The target was a type II toxin-antitoxin system VapC family toxin from Spirosomataceae.

Target sequence, possibly a single domain: MIYFDTDVLINYLIEQDSVKNQKAIQLYQEASKNGVFFCSLLCLQEAAFVLARLKVSANDIKTMVDGLMTSQTVNYDVVNYRRAIELARKIGFQNINDCIHTALAETHCKELYTFNQSDFKKIQKHTQLK

Starting nanobody, numbered sequentially like the target: QVQLQESGGGLVQPGGSLRLSCAASGRILSPEVMGWFRQAPGKGREFVASIDSTGSRTDYTDSVKGRFTISRDNAKNTMYLQMNNLKPEDTATYYCARALFPDGIIKESDVDHWGQGTQVTVSS

Folding the sequences together gives this model.
């Protein structure tokens, strides 16, 4: 399974940066075809908020987040949260959501896709994810 | 909300050609599929053709294959239907349609936005 962070999902769903949008489309189509696409309810929650700020209609937001759900979509649990807290203790609690994404990816996935390299460079030192 | 506006309908003789356009407002959403449906008088609305957001995947109903070509220009957020070798059976109101995350070929029930329709009449 491959964890798609919220930034990659947003760049898939709607074009803001043409290069990132084209890359995200390619990544999503390949992962979905191969049955390895993964995102969490935290990803969908964050995506819904950002899409609303980008003026996407409520009905379109609902359809898109519902369409990204799979039988593998999960929320984080106490074990994931404790792992995220340990990561945040090392890199800073201002990144707590990225730490939760990382903890979920460690549990369910082998890879994490992101376009936000600056935030995830700090986390990469403390995880075996790609 | 996305708004869809068709144009290009008209009266044409059998064997003639028309090109329909559908201008869409707003941003392109990658899970979208756009398409054309048509409705002849006294009949239900039927699928004609569809195209995905990238333009790479197209579907056609059997009766129009080889005669109609769907395309899109994403810089203009506009979809086209080139209709060649028109027959009287193609006479209908043609509707632009949009669906998100459809399962397979789009059905009328998958459509969340419709255009107002443009009349195509094939008659001598």
């Amino acid at each position: 399974m491959i964890y798609f962070d919220t930034d990659v999902l947003i760049n898939y769903l709607i074009e803001q940066d043409s290069v990132k949008n084209q890359k995200a489309i390619q990544l999503y189509q390949e992962a979905s075809k191969n049955g390895v696409f993964f995102c969490s309810l935290l990803c969908l929650q964050e995506a819904a908020f950002v899409l609303a700020r980008l003026k996407v209609s409520a009905n379109d937001i609902k359809t898109m987040v519902d369409g990204l759900m799979t039988s593998q979509t999960v929320n984080y649990d106490v074990v994931n949260y404790r792992r995220a807290i340990e990561l945040a203790r090392k890199i800073g609690f201002q990144n707590i959501n990225d730490c939760i994404h990382t903890a979920l990816a460690e549990t369910h996935c082998k890879e994490l896709y992101t376009f936000n390299q600056s935030d995830f460079k700090k986390i990469q030192k403390h995880t075996q994810l790609k | 909300q996305v708004q869809l506006q068709e144009s290009g309908g008209g009266l044409v003789q059998p064997g003639g050609s028309l090109r329909l356009s559908c201008a869409a407002s707003g941003r392109i959403l990658s899970p979208e599929v756009m398409g054309w449906f048509r409705q002849a008088p006294g009949k239900g609305r039927e699928f004609v053709a569809s195209i995905d957001s990238t333009g790479s995947r197209t579907d056609y109903t059997d009766s129009v294959k080889g005669r109609f070509t769907i395309s899109r220009d994403n810089a203009k957020n506009t979809m086209y239907l080139q209709m060649n070798n028109l027959k009287p059976e193609d006479t209908a109101t043609y509707y632009c349609a949009r669906a998100l995350f459809p399962d397979g070929i789009i059905k009328e029930s998958d459509v969340d936005h419709w255009g107002q329709g443009t009349q195509v009449t094939v008659s001598s």

All structures and binding outcomes here were computed by a predictive model, and none was measured in an assay.

## Trial 1: S30R

The binder's Ser30, in CDR1, lay against the target's Tyr12, Leu13 and Ile25. It hydrogen-bonded to the Tyr12 backbone, and its own backbone bonded to that of Leu13. With S30R, the complex was predicted to be far looser than with the parent, the best design so far. No reliable binding pose emerged. A long, charged arginine probably could not fit where a small hydroxyl side chain had approached the target's backbone.

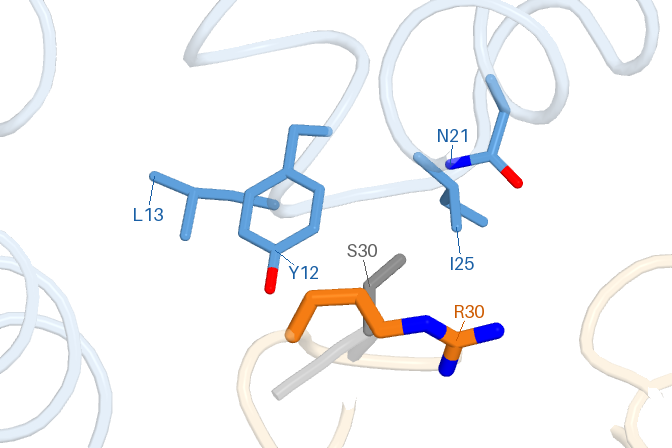
S30R beside target Tyr12, Leu13, Asn21 and Ile25, with the old side chain gray, the new one orange and target residues blue. Here and below, any dashes link polar atoms that lie close in one sampled model; a bond that most other predictions lack is treated as absent in the text.

## Trial 2: S30G+F101V+H113N

Ser30 was changed together with two CDR3 residues: Phe101, which covered the target's Met64, Gly67 and Leu68, and His113, which grazed its Asp60. In this variant, the binder's predicted hold was far weaker, and its placement was uncertain. Glycine removed a hydroxyl and valine shortened a hydrophobic contact, so either might have contributed.

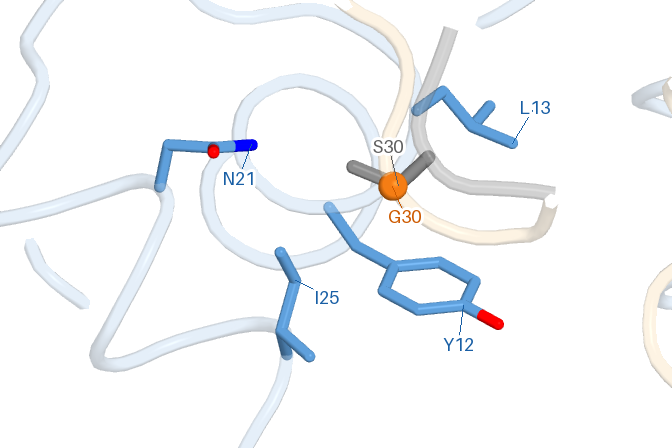
S30G with target Tyr12, Leu13, Asn21 and Ile25.

## Trial 3: I28R+L29V+E32N

In CDR1, Ile28 brushed the target's Leu13, Ile14 and Glu15, Leu29 rested on its Ile14, Asp60 and Met64, and Glu32 had no lasting contact. When these edits were introduced, the computed verdict was severe impairment. The model could not settle on a complex. Valine may have been too short to span leucine's partners, though its effect was not isolated.

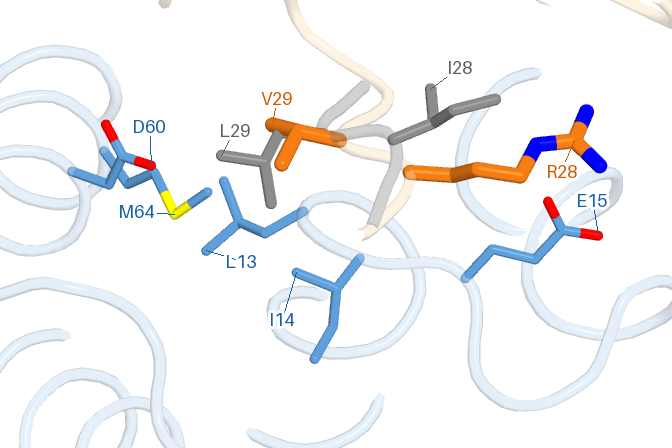
L29V and I28R with target Leu13, Ile14, Glu15, Asp60 and Met64.

## Trial 4: S30D+P31G+D112W

Next to Ser30, the binder's Pro31 touched the target's Tyr12, Leu13 and Met64, while Asp112 in CDR3 lay near the like-charged target Asp60. Together, the edits appeared to strongly disfavor predicted binding, leaving no dependable pose. Any relief of charge repulsion may have been outweighed by burying an aspartate, loosening CDR1 with glycine or adding a bulky tryptophan.

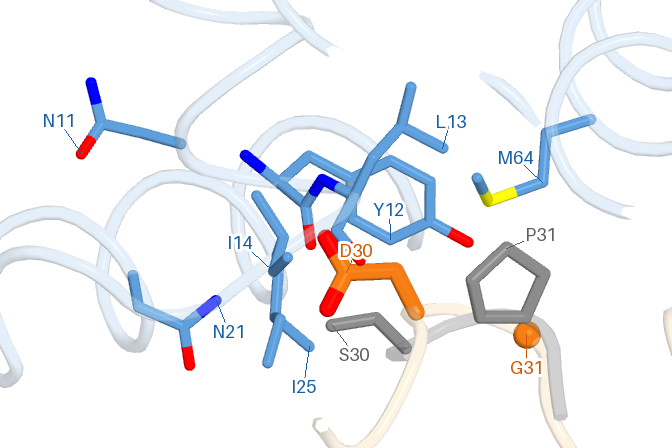
S30D and P31G, laid onto the parent's pose, with target Tyr12, Leu13, Ile25 and Met64.

## Trial 5: I28T+R98D+L100N+F101I

Besides Ile28 and Phe101, this trial altered the binder's Arg98, which formed a salt bridge with target Asp60, and Leu100, which leaned on target Asp60 and Thr63. The resulting complex was predicted to be much looser than the parent's and had no well-defined arrangement. Plausible costs included turning a salt bridge into a repulsion and making a hydrophobic contact polar.

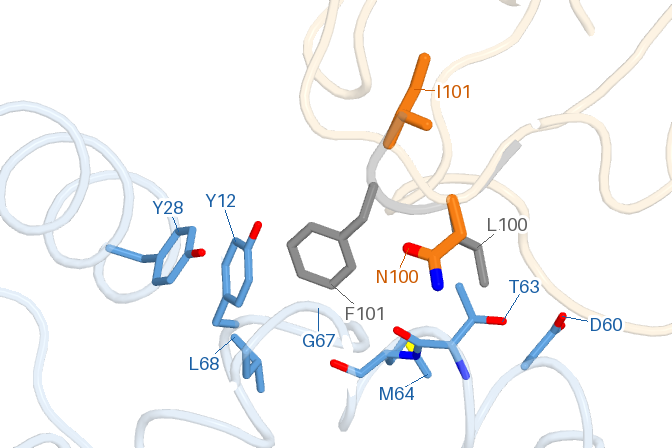
L100N and F101I, laid onto the parent's pose, with target Asp60, Thr63, Met64, Gly67 and Leu68.

## Trial 6: I28V+L29N+P31G+L100I

The binder's Leu29 and Pro31 shared the target's Met64, with Ile28 at the margin and Leu100 against target Asp60 and Thr63. In this variant, the modelled hold was much weaker, and no trustworthy pose was found. Asparagine and glycine may have stripped CDR1 of nonpolar surface, but the four effects could not be separated.

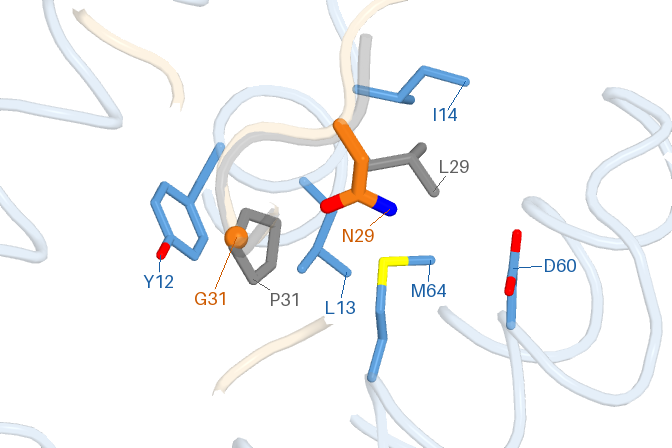
L29N and P31G, laid onto the parent's pose, with target Tyr12, Leu13, Ile14, Asp60 and Met64.

## Trial 7: S30F+P31I+L100T+F101L

These edits replaced the binder's Ser30 and Pro31, both against target Tyr12 and Leu13, and Leu100 and Phe101, along the target helix from Asp60 to Leu68. The predicted verdict was a large impairment, with the binder's position unresolved. Larger side chains may have crowded CDR1 while smaller ones thinned the packing of CDR3.

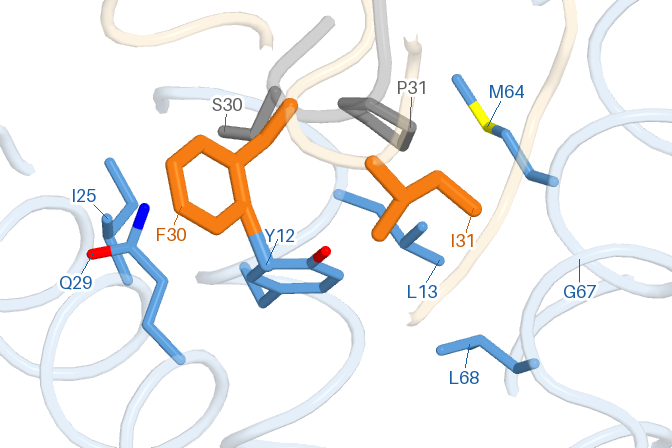
S30F and P31I with target Tyr12, Leu13, Ile25 and Met64.

## Trial 8: L100I

The binder's Leu100 touched the target's Asp60 and Thr63. Taken on its own, L100I appeared to favor binding in the prediction, and the variant became the parent. Isoleucine kept both contacts and added target Met64, although the binder's Pro31 lost target Tyr12. Branching closer to the backbone may have fitted the same nonpolar volume more snugly against the helix.

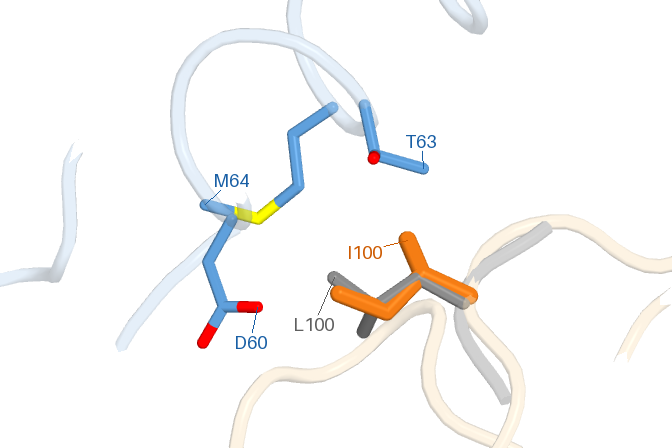
L100I with target Asp60, Thr63 and Met64.

## Trial 9: R27Y+S30T+D103K

In the parent, CDR1's Arg27 touched target Ile14 and hydrogen-bonded to the Glu15 backbone. Ser30 bonded to target Tyr12 and Leu13, and Asp103 in CDR3 had no regular partner. The complex bearing these edits was predicted to be tighter, and all three were carried forward.

Tyr27 packed against target Ile14, Val56 and Asp60, and hydrogen-bonded to Asp60 and to both the side chain and backbone of Ser57. Thr30 preserved serine's interactions, Lys103 made no stable contact, and the binder's Phe101 lost a contact with target Tyr28. The tyrosine's new bonds offered the likeliest explanation, though this trial did not isolate them.

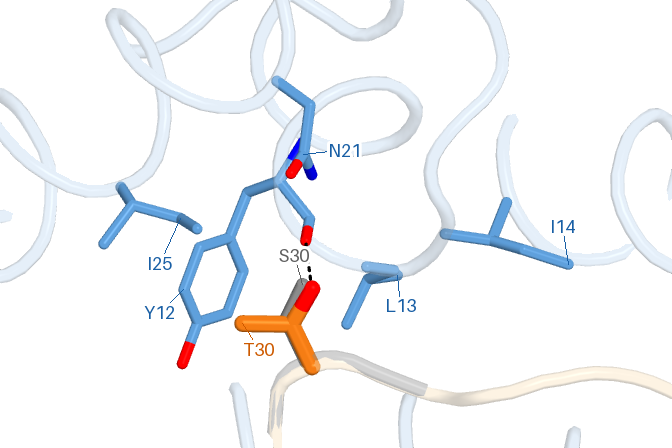
S30T with target Tyr12, Leu13, Ile14, Asn21 and Ile25.

## Trial 10: Y27N

The binder's Tyr27 packed on target Ile14, Val56 and Asp60 and bonded to Ser57 and Asp60. In the Y27N variant, the predicted hold was weaker. Asparagine retained only the Ile14 contact. Although it can form hydrogen bonds, it was probably too short to reach tyrosine's partners.

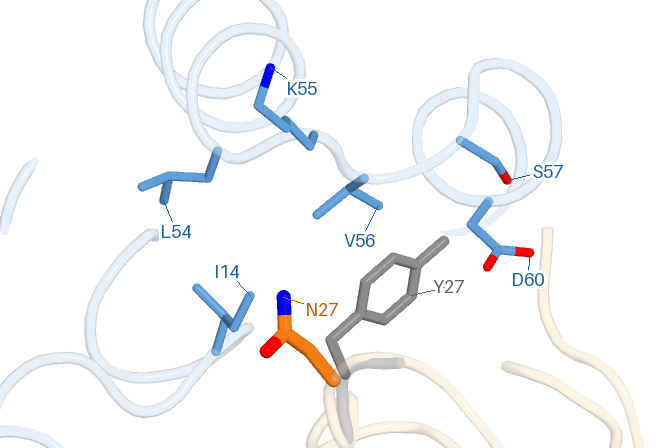
Y27N with target Ile14, Val56, Ser57 and Asp60.

## Trial 11: P31M

The binder's Pro31 now sat against target Leu13 and Met64. When P31M was introduced, the computed verdict was a large impairment. Methionine kept both partners and reached target Leu68, but the binder's Phe101 lost that same residue. The longer side chain may have intruded on its neighbor's space, and CDR1 may also have depended on proline's rigidity.

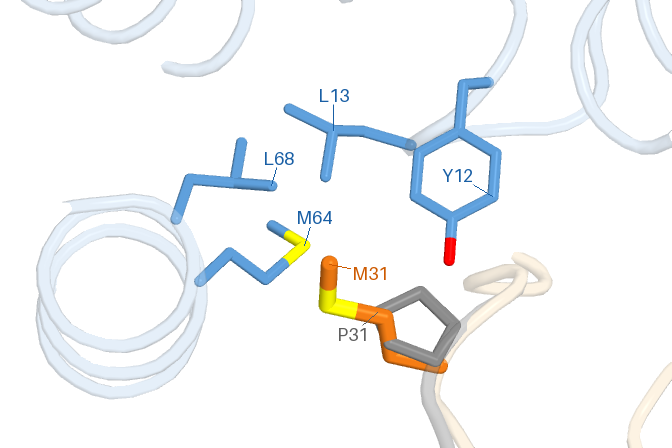
P31M with target Tyr12, Leu13, Met64 and Leu68.

## Trial 12: L29W+T30Y+F101L

The binder's Leu29 touched target Ile14, Asp60 and Met64, Thr30 bonded to Tyr12 and Leu13, and Phe101 covered Met64, Gly67 and Leu68. As a set, the edits appeared to strongly disfavor modelled binding, and no credible pose remained. Two adjacent large aromatics may have overfilled the space available to CDR1.

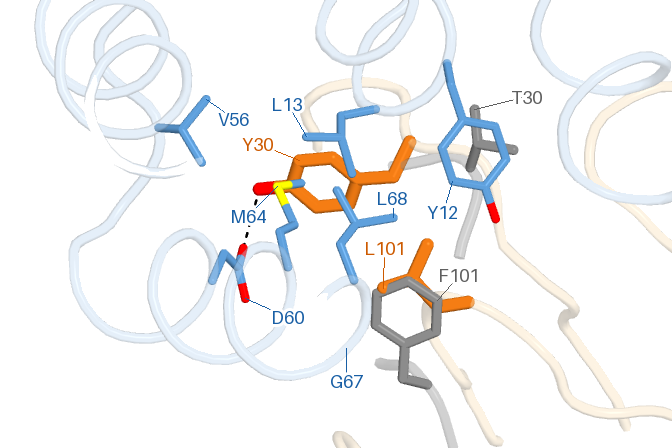
F101L and T30Y with target Tyr12, Leu13, Met64, Gly67 and Leu68.

## Trial 13: Y27R+L29I+I100L

Two edits restored starting residues, replacing Tyr27, bonded to target Ser57 and Asp60, and Ile100, now touching only target Asp60 and Thr63. The third reshaped Leu29, beside target Ile14 and Met64. The complex was predicted to be far looser than the parent's and could not be placed reliably. Since the starting design had docked with both restored residues, suspicion fell on isoleucine at 29 or on the combination.

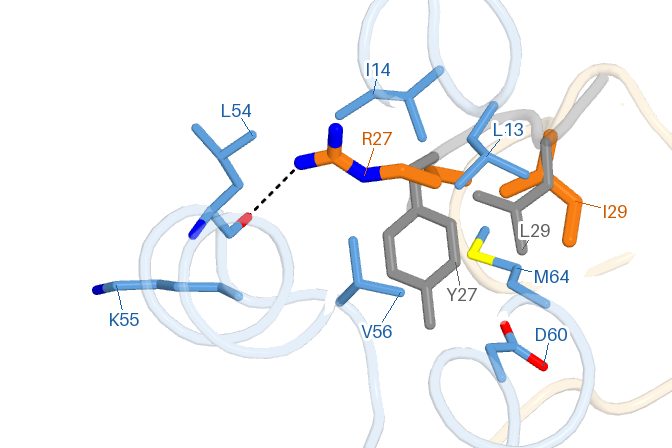
Y27R and L29I with target Ile14, Val56, Asp60 and Met64.

## Trial 14: I100L+F101M+I105L+I106V

In CDR3, Ile100 met target Asp60 and Thr63, Phe101 met Met64, Gly67 and Leu68, and Ile105 and Ile106 had no persistent contacts. In this variant, the predicted hold was stronger, and it became the parent.

Leu100 added target Met64, and Met101 added target Thr63 to phenylalanine's partners, while Leu105 and Val106 stayed off the target. In CDR1, Leu29 gained target Val56 and Tyr27 lost target Ile14. Flexible methionine may have followed the helix surface more closely, but no edit could be credited alone. Leucine's return suggested that the preferred shape at 100 depended on its neighbors.

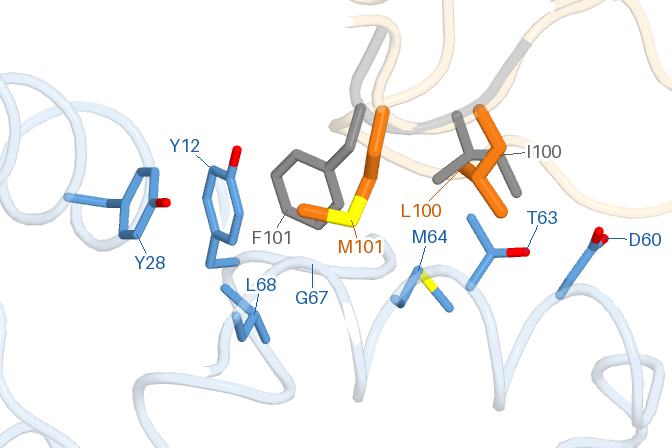
F101M and I100L with target Asp60, Thr63, Met64, Gly67 and Leu68.

## Trial 15: Y27M+T30F+L100M

The binder's Tyr27 bonded to target Ser57 and Asp60, Thr30 bonded to Tyr12 and Leu13, and Leu100 rested on Asp60, Thr63 and Met64. With these edits, the predicted verdict was severe impairment, and the pose was indeterminate. Both CDR1 hydroxyls were gone, and phenylalanine probably crowded position 30.

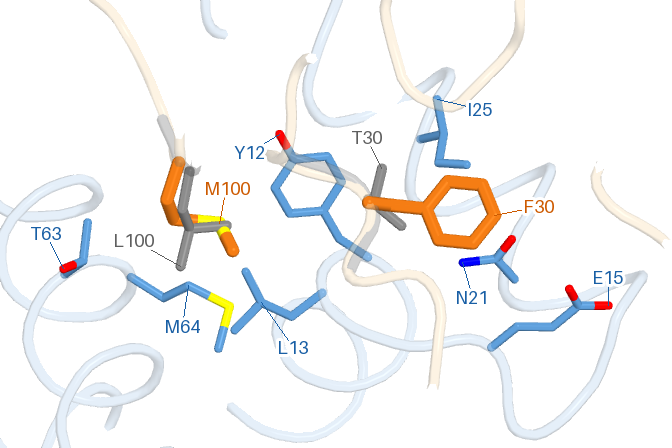
T30F and L100M with target Tyr12, Leu13, Ile25, Thr63 and Met64.

## Trial 16: L29M

The binder's Leu29 nestled among target Ile14, Val56, Asp60 and Met64. By itself, L29M appeared to disfavor predicted binding. Methionine exchanged the Asp60 contact for one with target Leu13 and kept the others. That exchange did not clearly explain the result, but branched leucine may have filled the site better than a flexible chain.

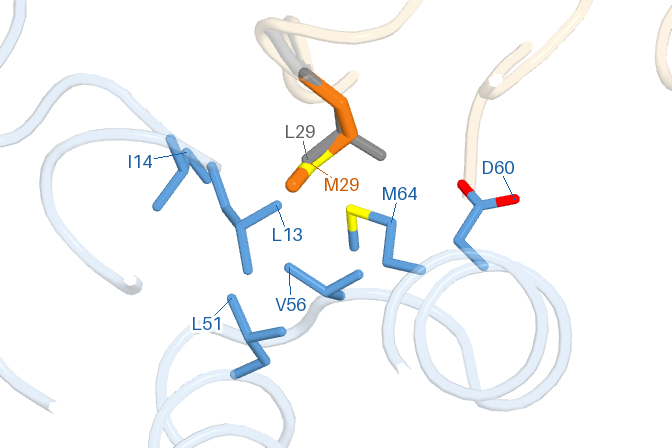
L29M with target Leu13, Ile14, Val56, Asp60 and Met64.

## Trial 17: Y27F

The binder's Tyr27 lay against target Val56 and Asp60 and hydrogen-bonded to Ser57 and Asp60. The complex bearing Y27F was predicted to be looser than the parent's. Phenylalanine made none of those bonds and touched target Ile14 and Lys55 instead. Because only the hydroxyl had been removed, that group probably held the ring in place.

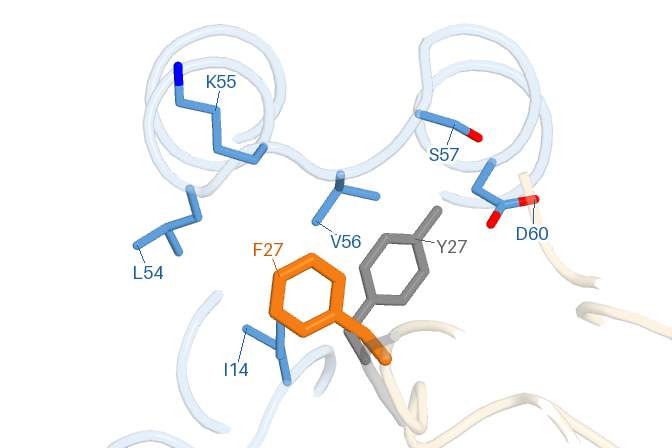
Y27F with target Ile14, Lys55, Val56, Ser57 and Asp60.

## Trial 18: T30P

The binder's Thr30 touched target Tyr12, Leu13 and Ile25 and bonded to the backbones of the first two. In the T30P variant, the modelled hold was far weaker. Proline touched only target Leu13 and Ile14 and made neither bond. The binder's Pro31 regained target Tyr12, but Leu29 lost target Val56. Lacking both a hydroxyl and a backbone NH, proline probably could not anchor the loop.

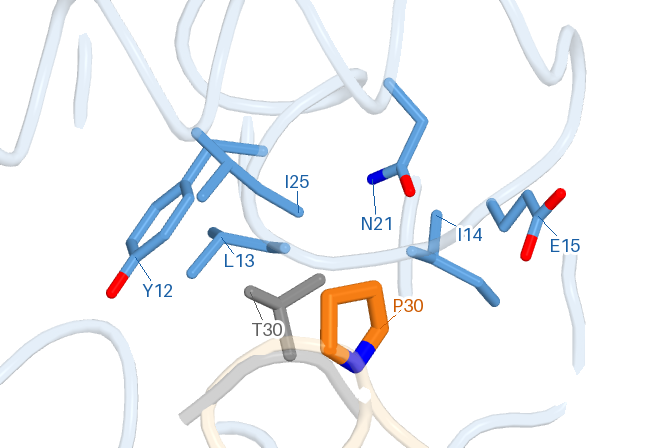
T30P with target Tyr12, Leu13, Ile14 and Ile25.

## The final design

The best design came from trial 14 and differed from the start by R27Y+S30T+F101M+D103K+I105L+I106V. It was predicted to bind far better than the start, with a confidently modelled interface.

Final sequence: QVQLQESGGGLVQPGGSLRLSCAASGYILTPEVMGWFRQAPGKGREFVASIDSTGSRTDYTDSVKGRFTISRDNAKNTMYLQMNNLKPEDTATYYCARALMPKGLVKESDVDHWGQGTQVTVSS

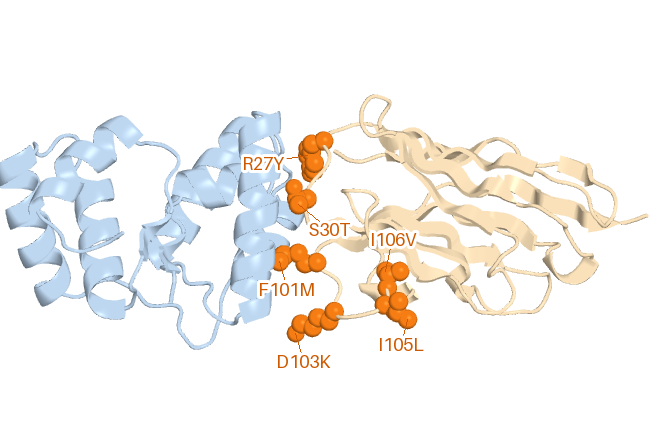
The whole final complex, with the target pale blue, the binder pale orange and side chains differing from the start as orange spheres.

In CDR1, the predictions favored tyrosine at 27, long enough to bring a hydroxyl to target Ser57 and Asp60, and leucine at 29, among target Ile14, Val56 and Met64. At 30 they favored serine or threonine, small residues able to bond to the backbone of target Tyr12 and Leu13. At 31 they favored compact proline against target Leu13 and Met64.

In CDR3, the favored designs laid nonpolar side chains along the target helix: leucine or isoleucine at 100, and methionine or phenylalanine at 101. All kept the binder's Arg98 paired with target Asp60, although neither this salt bridge nor the nearby repulsion from the binder's Asp112 was tested alone.

The predictions argued against bulk or proline at 30, methionine at 29 or 31, and asparagine or phenylalanine at 27. Overall, they favored precise hydrogen bonds flanking closely fitted hydrophobic packing around the target's Met64.